An exposed β-strand flanked by charged side chains poses a mixed chemical problem. A binder has to satisfy backbone hydrogen-bonding groups, cover aromatic rings and accommodate nearby charges, all in competition with water. The target here, an SCP domain-containing protein from Streptomyces, offered such a site to a 69-residue minibinder. All structures and changes in binding described here were predicted by computer, and none was measured at the bench.

Target sequence: MWKKLVLPAAVLALTAPAVPATARPPLPDTTDGGFLREAVAAANRHRAQHGVRPLALDPALTAYARKRAQELSRGAPGRLSTEGADQRLGEDLFWSSAGGERAPAAGAAQAVETWYAEARSYDWRKPGFSAATGDFTQLVWKASDRLGAARVSGTAGGRTETYVVFAFAPPGNVDGAFRENVLPRR

Starting binder: MILRVEIPDTDESYDIEVDPDDENLNVIQKTLPDGSKRYSALFRFELDNGDVDYVYVFITEEQFKELLA

Computed backbone of the complex, before any changes:
Amino acid sequence: MWKKLVLPAAVLALTAPAVPATARPPLPDTTDGGFLREAVAAANRHRAQHGVRPLALDPALTAYARKRAQELSRGAPGRLSTEGADQRLGEDLFWSSAGGERAPAAGAAQAVETWYAEARSYDWRKPGFSAATGDFTQLVWKASDRLGAARVSGTAGGRTETYVVFAFAPPGNVDGAFRENVLPRR
Amino acid sequence: MILRVEIPDTDESYDIEVDPDDENLNVIQKTLPDGSKRYSALFRFELDNGDVDYVYVFITEEQFKELLA
């Protein structure tokens, strides 16, 4: 018995041959103990304000975050793609550029404060996902209890570029679970 | 360069002069799930008690490009 498949040929996505979007060497891995301590401290300060348990640093998630940060840095500057992300993990992604001859790489607190700034846009009367608040809601997600963090950075043309990746497990931003996982500040 | 900072929950705004080469200024881009982009600036400064604080403002794509120029 033959199944008839009606496939609109014009709808098939073309898989372009591997023309990587602006491939470049990955930026140096600048993840160190100070960065990791700052990442944990900054994230957990906000989580405590929201009455949720602290994240614990996880070496496997950190190894994942390092790989993700390197992959992101191979693309066009400032491009933060979810392509290649592990769907079983939560992610918050950050890119910045700072000018000046000796601009330091962005620290973990700068990435965290950027993500947490999204809290201003969160609609507490209608808990749920939005593009404008997804980094905030993941950061404070009650059910998440493990964190990996990584930074890659480099200086060229008088500017320092920084990528920061946080990885979370269990993942946040689960549809239907926002009211119980994104608690108001206390 | 001049940035317009909007005061939250008011109709007020004010202009600040920023140095694109200020090492405490990070210029930020995020690609949203719909493919559009959001641009912002994050200023780092030290308080009188030695704590570090941050000011986060949305900026236009034109301002973003000017800061990166």

Residues belong to the binder unless marked as the target's. In the starting model, the binder's third strand lay against the target, with V27 hydrogen-bonded backbone to backbone with target S97. I28 and Q29 rested on target F94 and W95, respectively, and K30 formed salt bridges with target E118 and D135. The fourth and fifth strands met the target helix around Q110 and T114, while the binder's helix reached target W95 and R159. A script chose the substitutions, making each variant from the best sequence so far, called the working design.

With D22N/Q29G/T31S/R38K, predicted binding was greatly reduced, and the variant could not be placed reliably on the target. Q29 had covered target W95 and hydrogen-bonded to the backbone of target G78, while R38 had paired with target E118. D22 and T31 had hardly participated. Glycine removes the side chain and tends to destabilize strands, making Q29G a plausible but unproven cause.

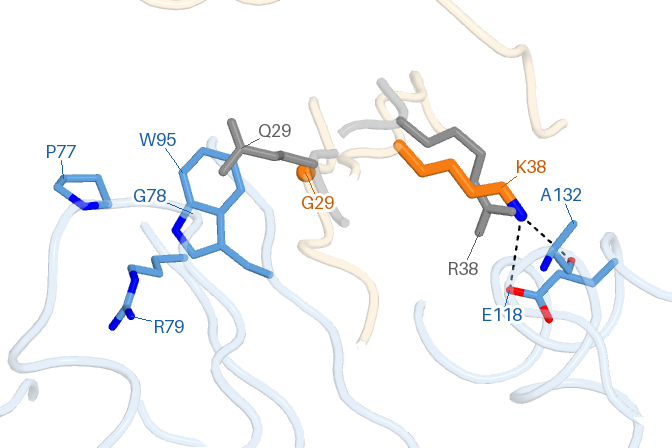
Q29G and R38K near target G78, W95 and E118, with old side chains in gray, new ones in orange and target residues in blue. The close-ups each come from a single predicted structure, whose polar contacts are dashed; the text goes by what most predictions agree on, which may be fewer bonds.

P20H/V27I/R44M/L68A left predicted binding essentially unchanged, so the starting design stayed. Positions 20 and 27 kept their hydrogen bonds to target R159 and S97, respectively. Both bonds used the binder's backbone, which probably explains their tolerance of new side chains. I27 added packing against target S97, whereas the short A68 nearly lost touch with target R159, so small gains and losses may have cancelled.

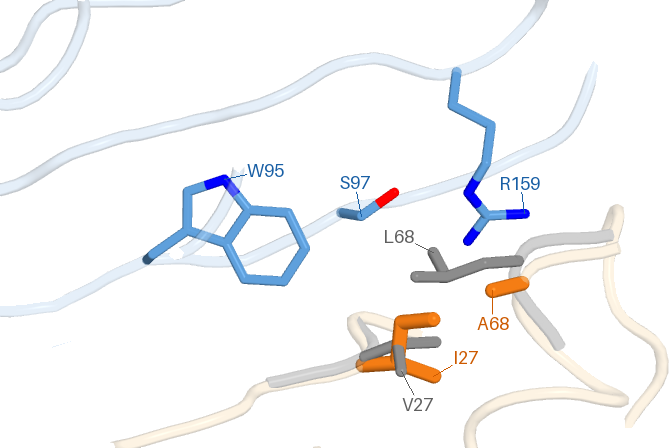
V27I and L68A beside target W95, S97 and R159.

L32P/R38L/L42F/L67A was strongly disfavored by the calculation, which found no dependable binding arrangement. L32 had rested on target A131, L42 on target Q110, and the backbone of L67 had bonded to target R159. Proline could have distorted the third strand, leucine could not replace the salt bridge of R38, and phenylalanine might have crowded the target helix. These possibilities were not separated.

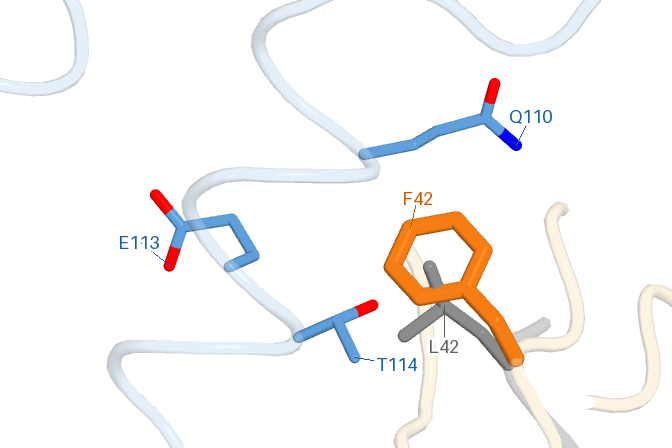
L42F beside target Q110, E113 and T114.

For R44H/L68M, predicted affinity was much higher, and this variant became the working design. On the fourth strand, R44 had only grazed target Q110, but H44 hydrogen-bonded to it. In the helix, L68 had leaned on target R159, while M68 also reached target W95 and S97. A compact polar ring suits a glutamine amide, and flexible methionine fits well against aromatic surfaces, so either substitution or both could have helped.

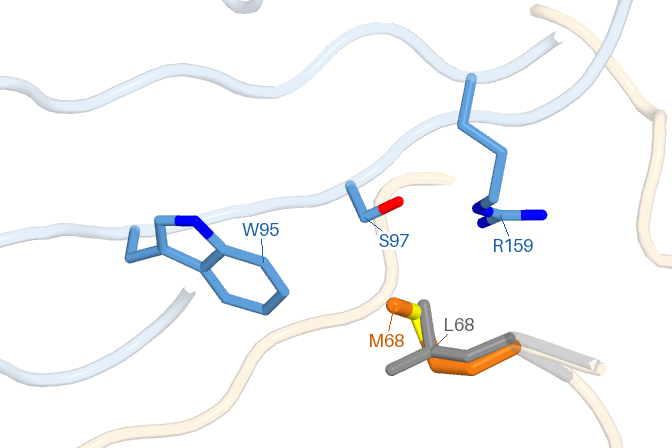
L68M beside target W95, S97 and R159.

I28F/L32Q/R38L/Y54D sharply reduced predicted binding and yielded no trustworthy complex. I28 had nestled against target F94, S96 and T114, where a phenyl ring may have been too large. Y54 had lain across target Q110 and E113, so aspartate would have exchanged a broad surface for a negative charge near a glutamate. R38L again removed a partner for target E118.

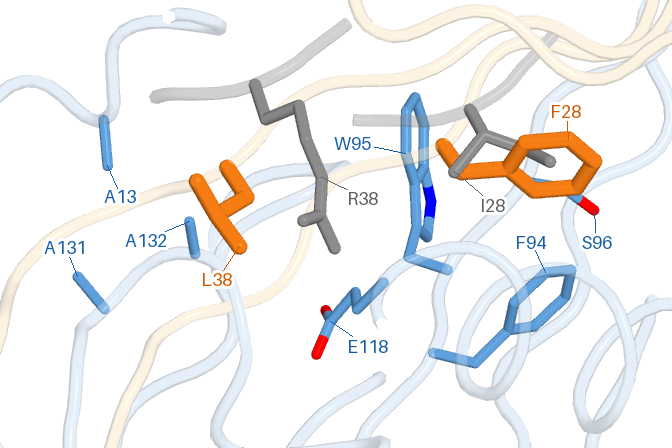
I28F and R38L with target F94, W95, S96, E118 and A132.

With D19S/T31E/L42I/F58E, predicted binding improved, and all four substitutions were carried forward. I42 sat against target Q110 as leucine had, and position 31 traded a glancing contact with target L80 for one with target R79, whose charge complements glutamate. Positions 19 and 58 had no persistent target contact before or after. Elsewhere, K30 regained its salt bridge to target E118 and P20 its backbone bond to target R159, although other contacts lapsed. The contacts did not single out a cause.

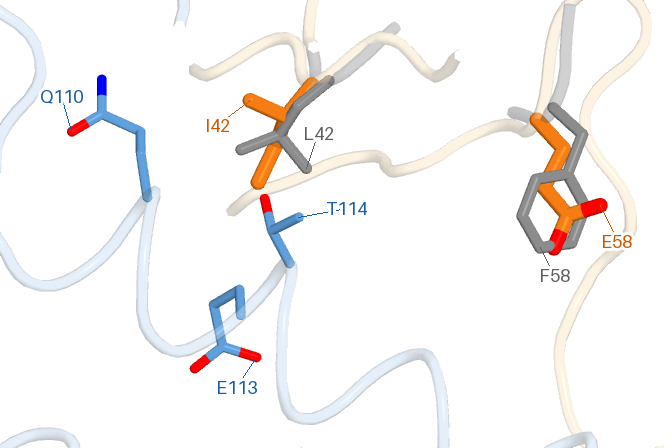
L42I and F58E, shown with target Q110, E113 and T114.

E23P/N26S/E31T/Y56F gave a far lower predicted affinity, with the binder's position left uncertain. N26 had hydrogen-bonded to target S96, a reach that the shorter serine might not manage. E23 had touched target A103 from a loop that proline could reshape. Y56 had covered target T114 and A117, and although phenylalanine keeps the ring, a cost from losing the hydroxyl could not be excluded.

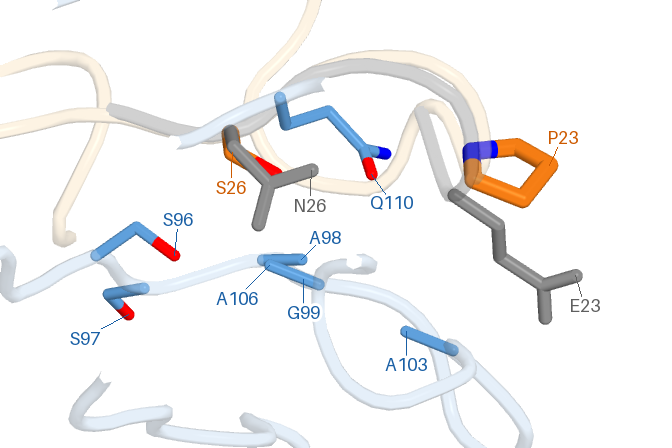
N26S and E23P near target S96, S97 and A103, with the variant laid onto the earlier design's pose.

For D22E/K30R/I42R/L67E, predicted binding fell steeply, and no reliable placement emerged. K30 had bridged target E118 and D135 and bonded to the backbone of target A131. Arginine keeps the charge, but its broad, flat end may not fit where lysine's amine did. Charges also replaced the hydrophobic I42 and L67, which could have disturbed the interface or the binder's own fold.

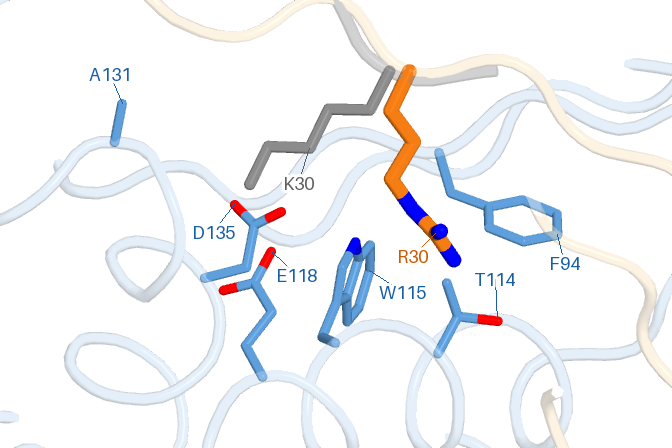
K30R among target E118, A131 and D135, with the variant superimposed on the earlier design's pose.

F45Y/A69S made no appreciable difference to predicted binding and was not kept. Position 45, on the fourth strand, made no lasting contact with the target as either residue, and the terminal S69 only brushed target R159. Both substitutions added a hydroxyl where the target apparently had little to offer it.

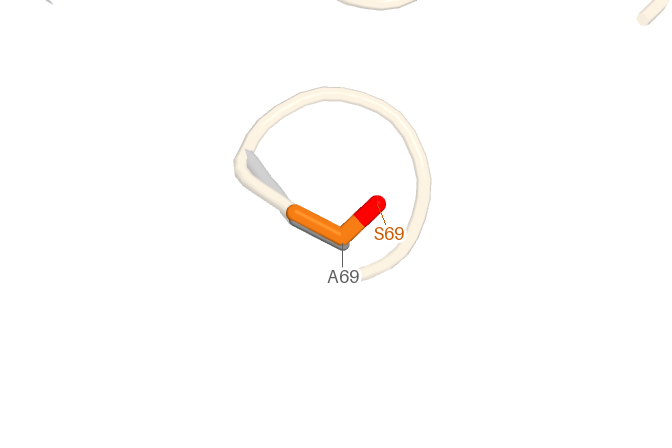
A69S, with no target residue close enough to be drawn.

N26I/I42H was heavily disfavored by the calculation. I26 still lay against target S96, but its hydrocarbon side chain could not make asparagine's hydrogen bond. H42 remained against target Q110. Farther away, E23 lost its contact with target A103 and K30 its bond to target A131, while M68 gained packing on target R159. The missing bond at position 26 is an attractive explanation, though histidine may also have fitted poorly.

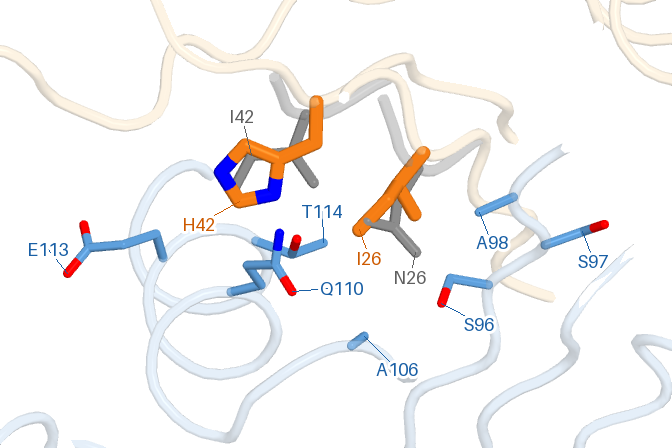
N26I and I42H near target S96, Q110, E113 and T114.

With V27Y/I42Y, predicted affinity was much lower, and the model could not settle on a complex. V27 had paired with and packed against target S97, and I42 had met target Q110. Both are compact, β-branched residues well suited to strands. Isoleucine had been tolerated at position 27 in an earlier variant, which suggests that tyrosine's greater bulk was a problem at one or both sites.

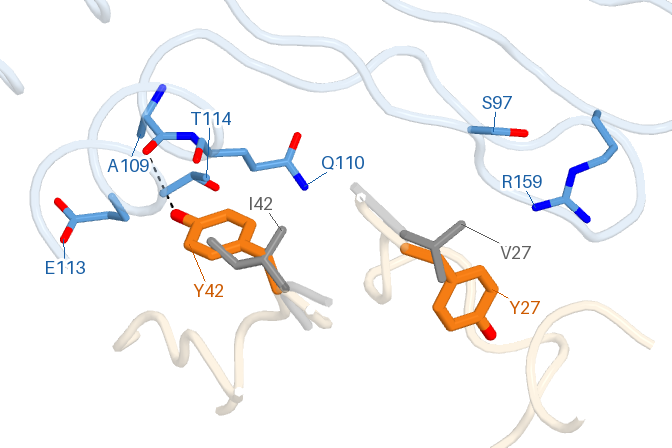
V27Y and I42Y with target S97, Q110, E113 and R159.

I28L/Q29E/K30A/M68T greatly reduced predicted binding and moved the binder to a different position. L28 lay against target P104 and Q110, away from the target F94 and T114 that isoleucine had covered. E29 and A30 merely skimmed the target around S97, and T68 made no sustained contact. Losing the salt bridges of K30 together with the packing around target W95 may have removed what held the strand in register.

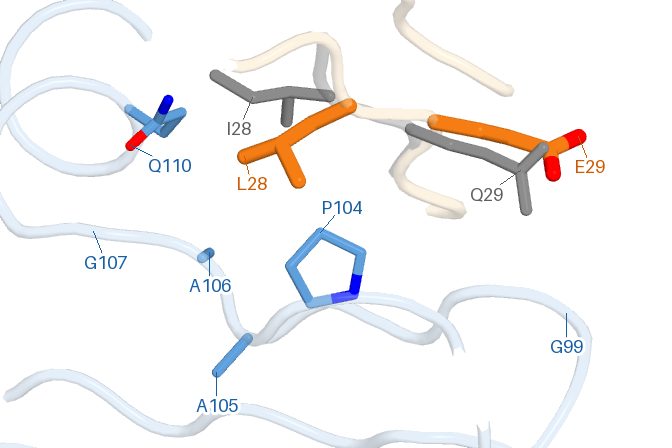
I28L and Q29E near target G99, P104 and Q110, with the old binder laid onto the new pose.

D22Y/K30L/E31D/I42V lowered predicted affinity by a wide margin and left no credible docking. D22 and E31 had been marginal contacts, whereas K30 had engaged target E118 and D135. Leucine would leave those carboxylates without their positive partner, making it the leading suspect, although the smaller V42 might also have packed less well on target Q110.

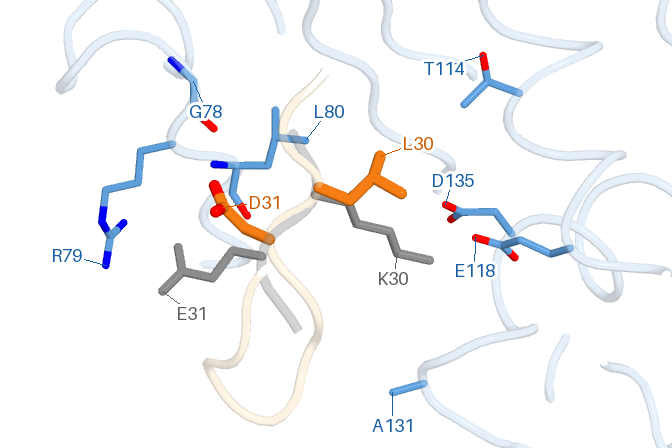
K30L and E31D near target R79, E118 and D135, with the variant overlaid on the earlier design's pose.

P8R/I28K/L32I/I42Y was strongly disfavored, and its predicted placement was unreliable. Lysine at position 28 would bring a charge onto the largely nonpolar patch formed by target F94 and T114, where shedding water should be costly. R8 might have repelled target R120, which P8 had grazed. Tyrosine at position 42 again accompanied a large loss without being tested alone.

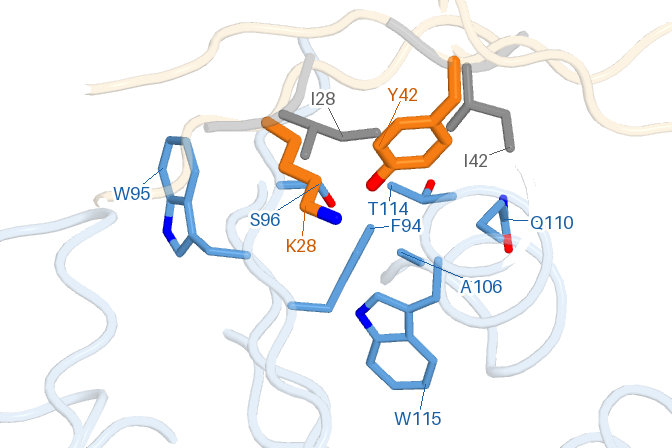
I28K and I42Y near target F94, Q110 and T114, with the variant laid onto the earlier design's pose.

With P20Q/Q29T/K30Y/R38K, predicted binding was severely reduced, and no well-defined complex resulted. Position 20 had previously tolerated histidine, and R38 by now made only faint contact with target A132. Suspicion therefore falls on the third strand, where threonine might not reach target G78 as Q29 had, and tyrosine could not reproduce the salt bridges of K30.

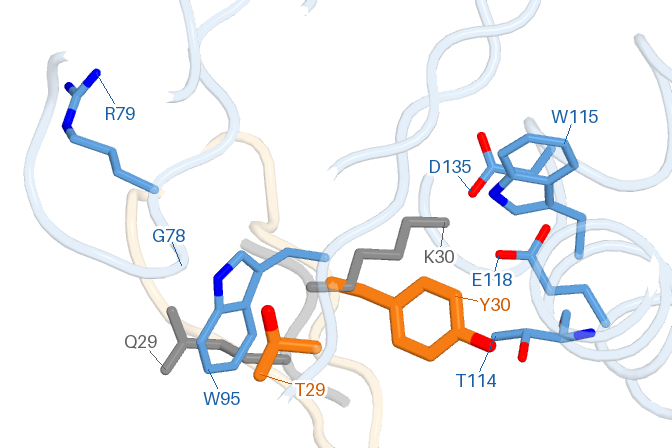
Q29T and K30Y near target G78, W95, E118 and D135, with the variant superimposed on the earlier design's pose.

Y14K/F43L/D53V/A69S was favored by the calculation and became the working design. Positions 14, 43 and 53 had no persistent target contact before or after, and S69 just brushed target R159, as it had in an earlier neutral variant. These contacts do not explain the gain. Elsewhere, E6 formed a salt bridge with target R120, and E23 shifted from target A103 to target E101 and P104, hinting at an indirect adjustment of the binder.

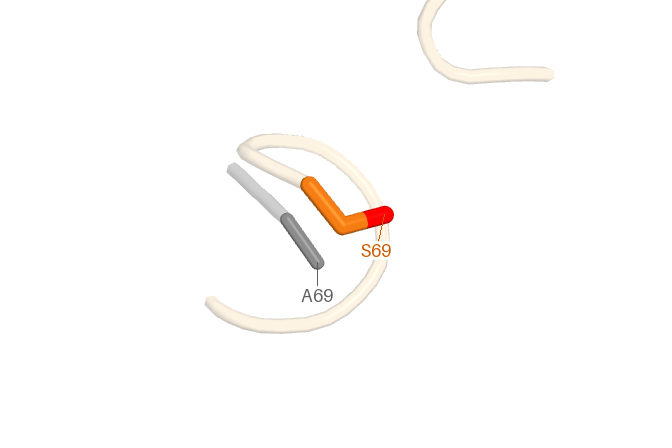
The A69S substitution, with no target residue near enough to appear.

For D22E/Q29Y/E31S/F64L, predicted affinity was far lower, and the binder had no convincing position. Q29 and F64 had both rested on target W95, so this variant altered the tryptophan's partners in strand and helix at once. E31 had by then formed a salt bridge with target R79, which serine could not maintain. Any of these changes could have contributed.

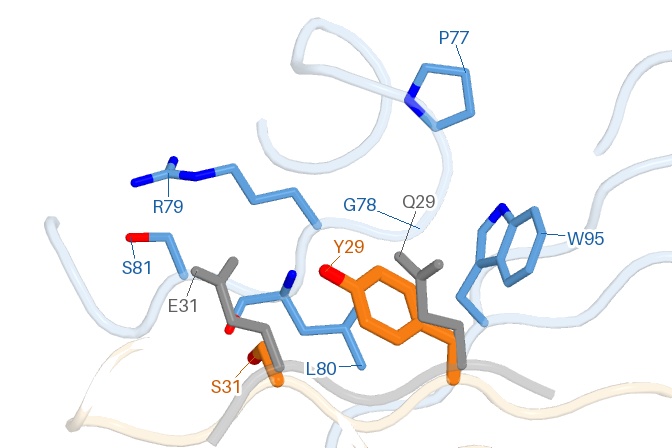
Q29Y and E31S near target G78, R79 and W95, with the variant overlaid on the earlier design's pose.

The best design overall combined R44H/L68M, D19S/T31E/L42I/F58E and Y14K/F43L/D53V/A69S. Its predicted binding was greatly improved over the start, and its interface was modelled with confidence.

Final binder: MILRVEIPDTDESKDIEVSPDDENLNVIQKELPDGSKRYSAILHFELDNGDVVYVYVEITEEQFKELMS

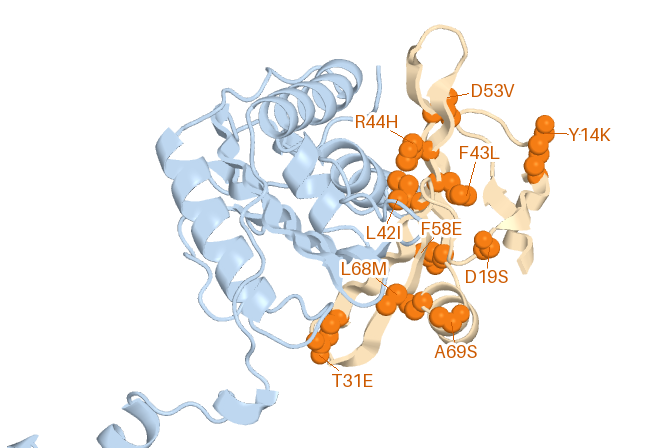
The whole final complex, with the target in pale blue, the binder in pale orange and side chains that differ from the start as orange spheres.

The predictions favored a binder whose third strand paired with target S97 through the backbone of position 27. Around that anchor, they favored a hydrogen-bonding asparagine at 26 for target S96, a compact hydrophobic isoleucine at 28 for target F94 and T114, glutamine at 29 for target G78 and W95, and lysine at 30 for target E118 and D135. Against the target helix, the favored design offered isoleucine at 42, a hydrogen-bonding histidine at 44 and tyrosine rings at 54 and 56. F64 and a flexible M68 covered target W95, while acidic residues at 6, 9, 23 and 31 met target R120, R185, R102 and R79, respectively.

Because substitutions always came in groups, these individual preferences remain inferences. Still, every variant that altered position 26, 28, 29 or 30 was strongly disfavored, as was every one that put an aromatic or charged residue at 42 or replaced R38. The predictions favored avoiding such changes, preserving the central strand's chemistry and seeking gains around its edges.